Mutating a minibinder against a DUF2383 domain protein

The target was a DUF2383 domain-containing protein from Sphingobacteriaceae. Its site was a largely helical surface that mixed aliphatic and aromatic side chains with acidic ones, and the 88-residue minibinder met it mainly through its first and third helices. All structures and binding outcomes here were computed predictions, with nothing measured in an assay.

Target sequence: MENLEAKTPLLNDLIQLNNDRIAGYENAIQELDDNDTDLKSEFHNFITQSYQFITELKDELERTGGKANDRATVEGEFFRSWMDMKALFSEDKRRAILKSCIEGENIIYEAYDYAEKLEEIPSDARFLLSQHKQQLKLASNKVMTLYEAENRA

Starting binder sequence: DDDDDDDDAWSKIIASIMRSMMEDLRDFFIAAKANDDDDDDDDDLDSQLKSIIEKYMSKLQQAADGGGVHSLSIYILELFFFSILRAI

Computed backbone of the complex, before any changes:
């Protein structure tokens, strides 16, 4: 029997974290210079990915009668303020933004990994989280590659 | 309609703590930038910054000990704090 009591708060935490990811990349795009069109294009792709993740998480919640909570979190507000502060005090804004994006990708990946491993999560939800986690790993690798390219330039 | 909403109380506690930490961090960086001219003592600045972060981690731990919060929410908070500490 599915443990619906555990499922709703877990999936809602991940929905909110994806909303934070969207806001984080929107903030990063706003911080970048007009010439950073390559990064802006990639960051838009990650925003689209998180919108798709949110849709899938909401569908899984609603399948079992759970109620979605779509609000931004205080943690995400803090992360964006922290990103802004690092960019303001950094000599290399593009590199500082990429490093913050790596940190953000690590947070959401680790949150998915932790949630996926909880025994109380139902198998349908666990499978969905595994699929999202695999895609987040690819996104994280892309951000790392972009960051490493900055170091070689 | 009115009561039995412990999650709402926890969210307000976390929001208060995190906003206070943001204010302290903002004030710290403003003050650090104002004194940037001549100070080779970056270790002292790093120590002050870690002290601010540890203060608020302690407050969150106390709040968590007093409430029934689910494990993922606590873990996400820890991830944010460790992200800041790694950046120092």

Each design was made from the running best and compared with it, beginning with the starting binder.

Design 1. The mutation L72V shortened the binder's Leu72, which lay in the third helix against the target's Leu10, Asp13, Leu14, Ala111 and Tyr114. After this change the binder was predicted to bind more loosely, and the starting design remained the running best. The variant could not be placed reliably on the target. Valine is just as nonpolar but branches closer to the backbone, so it probably could not reach far enough into this mostly hydrophobic pocket.

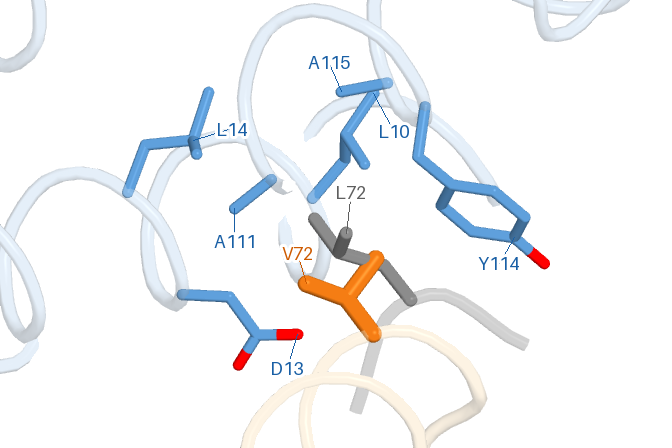
L72V is shown among the target's Leu10, Asp13, Leu14, Ala111 and Tyr114, with the old side chain gray, the new one orange and target residues blue. Throughout, dashed lines are the polar contacts of just the one model drawn; a bond that most other predictions lack is treated as absent in the text.

Design 2. In the binder's first helix, F29L replaced a ring that rested on the target's Trp82, Met85 and Phe89. Predicted binding improved, and this became the running best. Leu29 kept the same partners, while the binder's Ala87 gained packing against the target's Lys86 and a backbone hydrogen bond to Glu103. The patch apparently did not need an aromatic partner, and the smaller leucine may have let the neighboring helix settle against the target.

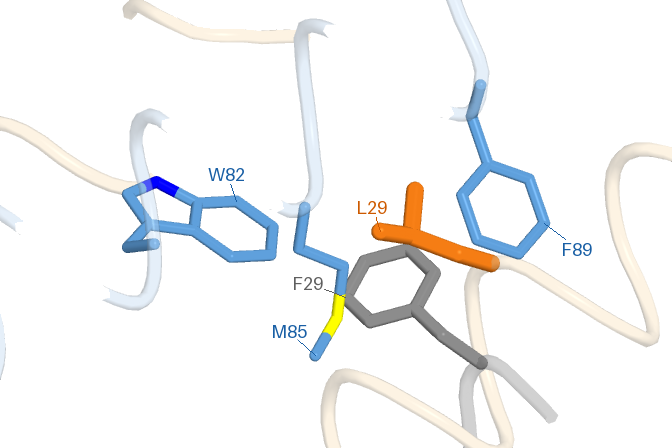
F29L is shown beside the target's Trp82, Met85 and Phe89.

Design 3. R86V changed the binder's Arg86, near the end of the third helix, which made a backbone hydrogen bond to the target's Lys99. With valine there, the binder was expected to be a looser partner, and the mutation was dropped. No dependable pose emerged, and a backbone bond alone does not explain the loss. Valine's poorer fit in helices, or the removal of a positive charge near an acidic surface, may have contributed.

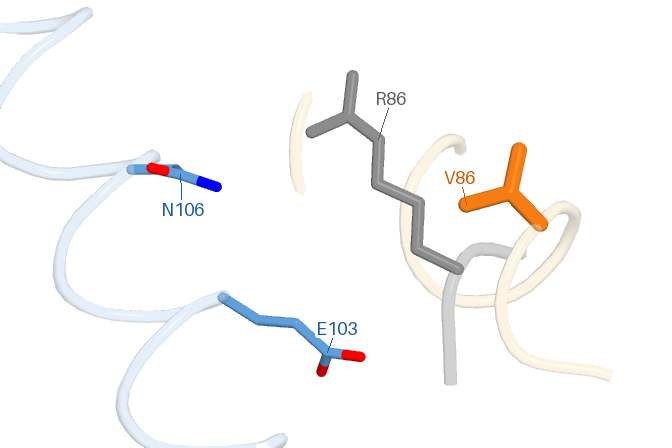
R86V is shown with the target's Glu103 and Asn106.

Design 4. This design combined L72Q and F80M in the third helix. The binder's Leu72 had touched the target's Leu10, Asp13, Ala111 and Tyr114, while its Phe80 lay against Leu17, Glu75, Gly76, Phe79 and Ile107. The variant was predicted to be a far weaker binder than the running best and was discarded. Its placement was uncertain. A polar amide in the leucine pocket was a plausible cause, but the flexible methionine could have shared the blame.

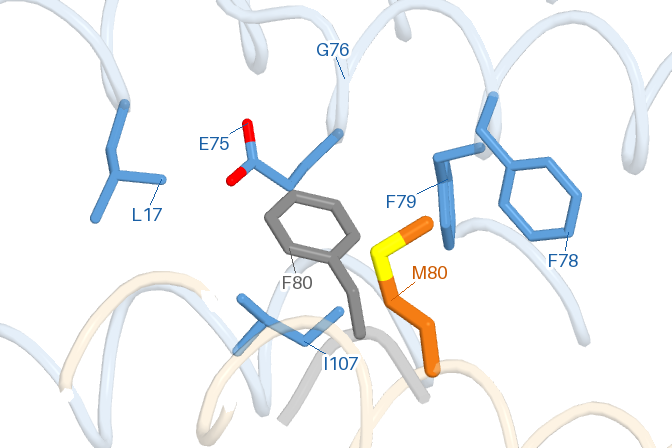
F80M is shown among the target's Leu17, Glu75, Gly76, Phe78, Phe79 and Ile107.

Design 5. L72A cut the binder's Leu72 back to a methyl group where it had met the target's Leu10, Asp13, Ala111 and Tyr114. The binder showed a loss in predicted affinity, so leucine stayed. Again there was no trustworthy pose. Alanine is an excellent helix former, which suggested that the trouble here, as with valine, was too little side chain to fill the pocket.

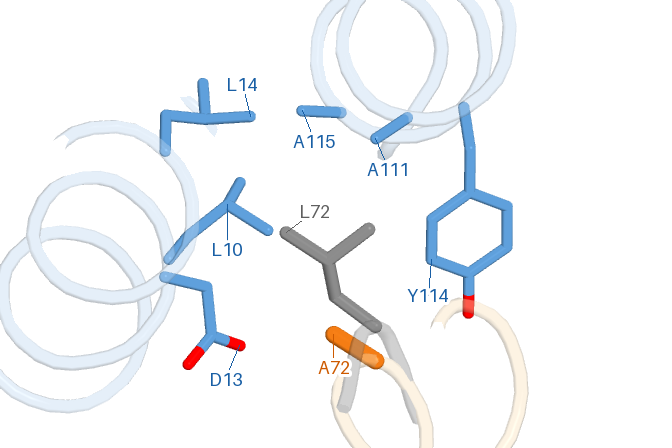
L72A is shown among the target's Leu10, Asp13, Leu14, Ala111 and Tyr114.

Design 6. L72V was next paired with A87E. The binder's Leu72 sat in its pocket by the target's Leu10 and Tyr114, and its Ala87 touched Trp82 and Lys86 and made a backbone hydrogen bond to Glu103. The pair rendered the binder less sticky in the prediction, and neither mutation was kept. The complex could not be modelled with confidence. Since L72V had already been unfavorable alone, the result said little about the glutamate.

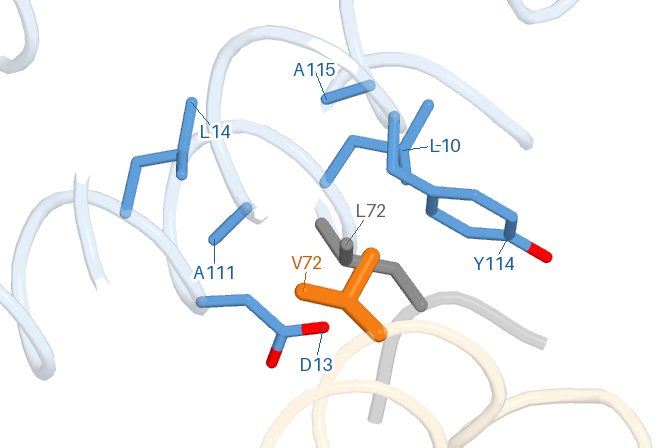
L72V is shown with the target's Leu10, Asp13, Leu14, Ala111, Tyr114 and Ala115.

Design 7. L79A trimmed the binder's Leu79, which lay in the middle of the third helix against the target's Ile107 and Glu110. Afterward the binder was predicted to bind much more loosely, and the running best stood. No convincing arrangement on the target was found. The leucine had probably covered Ile107 and the nonpolar stem of Glu110, a job for which a methyl group is too small.

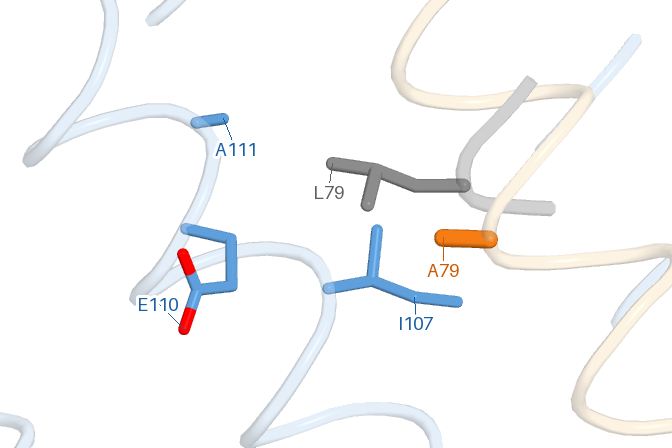
L79A is shown facing the target's Ile107, Glu110 and Ala111.

Design 8. L77A made the same substitution at the binder's Leu77, which leaned on the target's Glu75. Computed binding improved over the running best, and the mutation was carried forward. Ala77 only grazed Glu75, and the contacts of the binder's first helix shifted. Ile14 reached the target's Glu75 and Arg19 reached Phe78, while Met21 and Leu25 left Phe78 and Ile30 left Phe89. A bulky hydrophobe against a charged residue may have offered little, and removing it perhaps allowed a better overall seating.

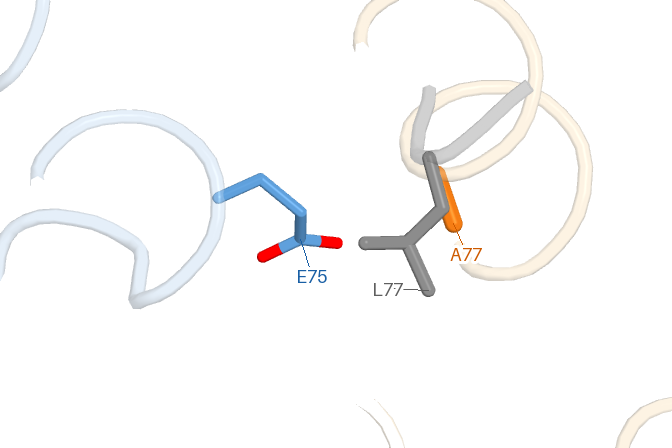
L77A is shown next to the target's Glu75.

Design 9. F80W enlarged the binder's Phe80, whose ring met the target's Leu17, Glu75, Gly76, Phe79 and Ile107. The tryptophan variant was expected to be a looser partner and was set aside. Trp80 kept those neighbors and also reached the target's Asp20, and the binder's Ile76 picked up Ala111. More contact therefore did not mean better predicted binding. The indole may have crowded a pocket with an acidic rim.

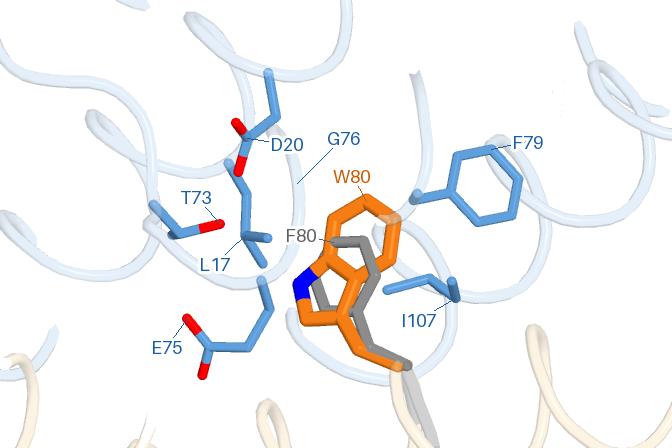
F80W is shown among the target's Leu17, Asp20, Glu75, Gly76, Phe79 and Ile107.

Design 10. F80H and A87S were introduced together. The binder's Phe80 occupied the pocket just described, and its Ala87 touched the target's Lys86. This variant was predicted to be a stronger binder and became the running best. His80 kept the target's Glu75, Phe79 and Ile107 but gave up Leu17 and Gly76. Ser87 hydrogen-bonded to the target's Trp82, and the binder's Ile84 gained Phe79. A compact polar ring might suit the partly acidic pocket, and the new hydrogen bond might secure the helix end, but their contributions could not be separated.

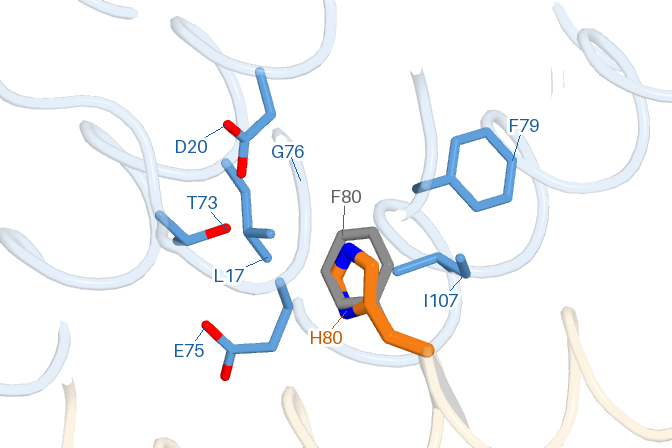
F80H is shown among the target's Leu17, Asp20, Glu75, Gly76, Phe79 and Ile107.

Design 11. R26K exchanged one basic residue for another in the binder's first helix, where Arg26 lay against the target's Met85. Predicted affinity was about level with the running best, and arginine was retained. Lys26 touched Met85 as well. The contact probably relied on the aliphatic stem that both side chains offer.

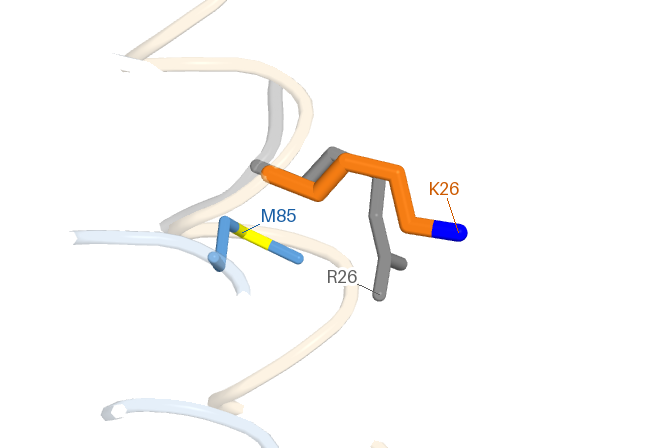
R26K is shown beside the target's Met85.

Design 12. H80I put a branched aliphatic side chain in place of the binder's His80, which contacted the target's Glu75, Phe79 and Ile107. The mutation rendered the binder less sticky in the model, so histidine stayed. Ile80 had the same neighbors, and the contacts alone did not account for the difference. Taken with the tryptophan result, it suggested that a flat ring of modest size fitted best.

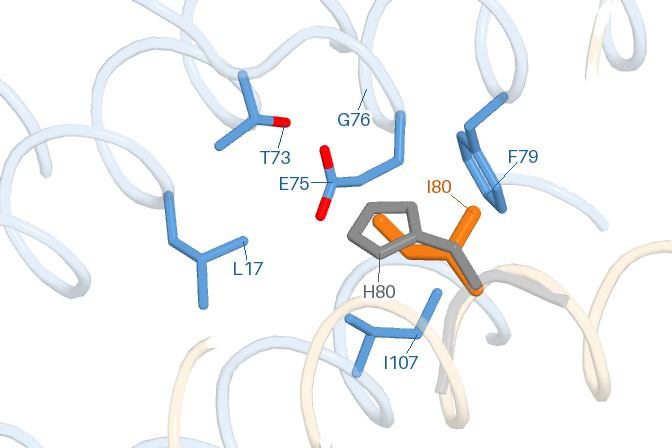
H80I is shown among the target's Leu17, Glu75, Gly76, Phe79 and Ile107.

Design 13. L25R and L72E placed a charge in each contacting helix. The binder's Leu25 had rested on the target's Trp82, and its Leu72 on Leu10, Asp13, Leu14, Ala111 and Tyr114. The binder was then predicted to bind far more loosely, and both mutations were rejected. No reliable pose remained. Glu72 would have buried a carboxylate close to the target's Asp13, and Arg25 would have brought charge to a nonpolar contact, so either or both could have been responsible.

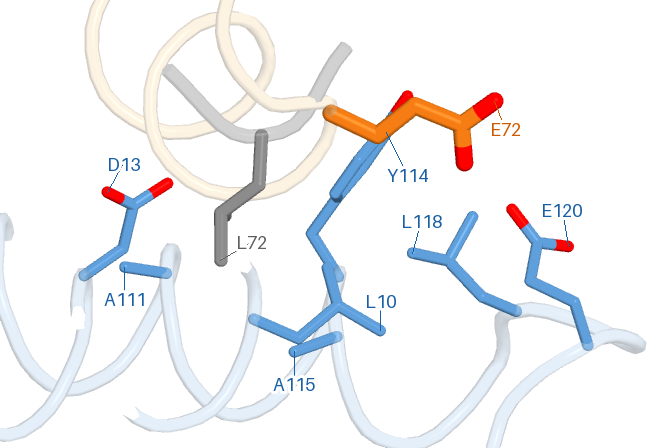
L72E is shown with the variant overlaid on the earlier design's pose, near the target's Leu10, Asp13, Ala111, Tyr114, Leu118 and Glu120.

Design 14. S71E and L79I both altered the third helix. The binder's Ser71 touched and hydrogen-bonded to the target's Tyr114, and its Leu79 met Ile107, Glu110 and Ala111. Predicted binding held roughly steady, and the running best was unchanged. Glu71 lost Tyr114 and came close to the like charge of the target's Glu120, while Ile79 kept Ile107 and Ala111 but not Glu110. Elsewhere the binder's Tyr75 gained a hydrogen bond to Glu110, its Ile30 regained Phe89, and its Ser73 lost a backbone hydrogen bond to Asp13. Gains and losses may have cancelled, and isoleucine seemed to supply the bulk that alanine had lacked.

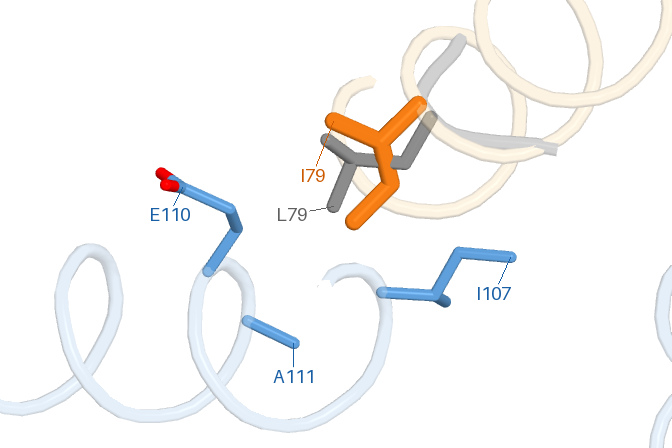
L79I is shown facing the target's Ile107, Glu110 and Ala111.

Design 15. S73T and S83T each added a methyl group to a serine in the third helix. The binder's Ser73 hydrogen-bonded to the target's Asp13 through both backbone and side chain, and its Ser83 touched Ile107. The variant was expected to be a tighter partner and became the running best. Thr73 preserved the bonding to Asp13, Thr83 contacted Glu103 as well as Ile107, and the binder's Ile30 returned to Phe89. Threonine probably added packing without sacrificing the hydroxyl, though neither mutation was tried alone.

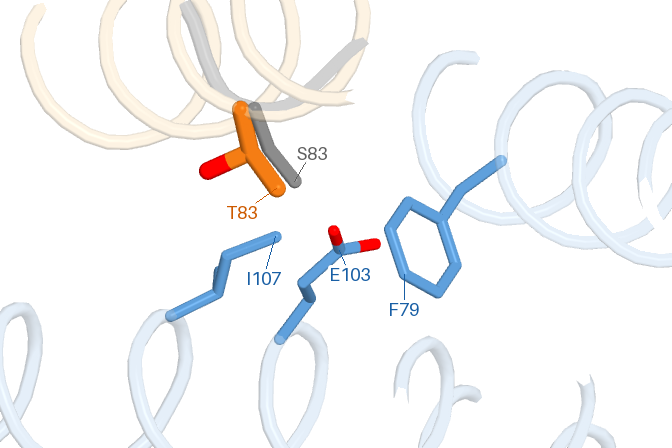
S83T is shown with the target's Phe79, Glu103 and Ile107.

The best design overall was design 15, which carried F29L, S73T, L77A, F80H, S83T and A87S. It was predicted to bind far better than the starting binder, with a confidently modelled interface.

Final binder sequence: DDDDDDDDAWSKIIASIMRSMMEDLRDFLIAAKANDDDDDDDDDLDSQLKSIIEKYMSKLQQAADGGGVHSLTIYIAELHFFTILRSI

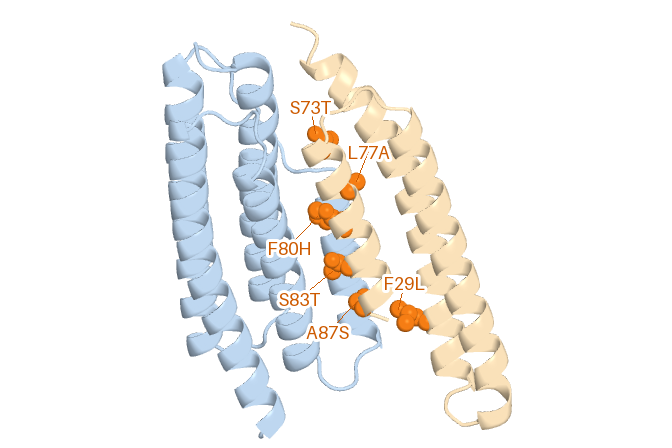
The whole final complex is shown with the target pale blue, the binder pale orange and the side chains that differ from the start as orange spheres.

For this target, the predictions favored a third helix anchored by full-sized aliphatic side chains. Binder position 72 called for leucine in the pocket of the target's Leu10, Leu14, Ala111 and Tyr114, and position 79 for leucine, or perhaps isoleucine, over Ile107. In the first helix, leucine was preferred to phenylalanine at 29, facing the target's Trp82, Met85 and Phe89. The binder's Met18, Met22 and Leu25 covered the adjoining Phe78 and Trp82, and either arginine or lysine served at 26.

Around these anchors, the predictions favored smaller or polar residues, with alanine at 77 beside the target's Glu75. Histidine at 80, serine at 87 to bond with Trp82, and threonines at 73 and 83, by Asp13 and Ile107, also belonged to the best design, although they arrived in pairs. The changes to avoid, by the same predictions, were shrinking 72 or 79, tryptophan or isoleucine at 80, and valine at 86. Polar or charged residues at 72 and arginine at 25 also looked unfavorable, but were seen only in combination with other mutations.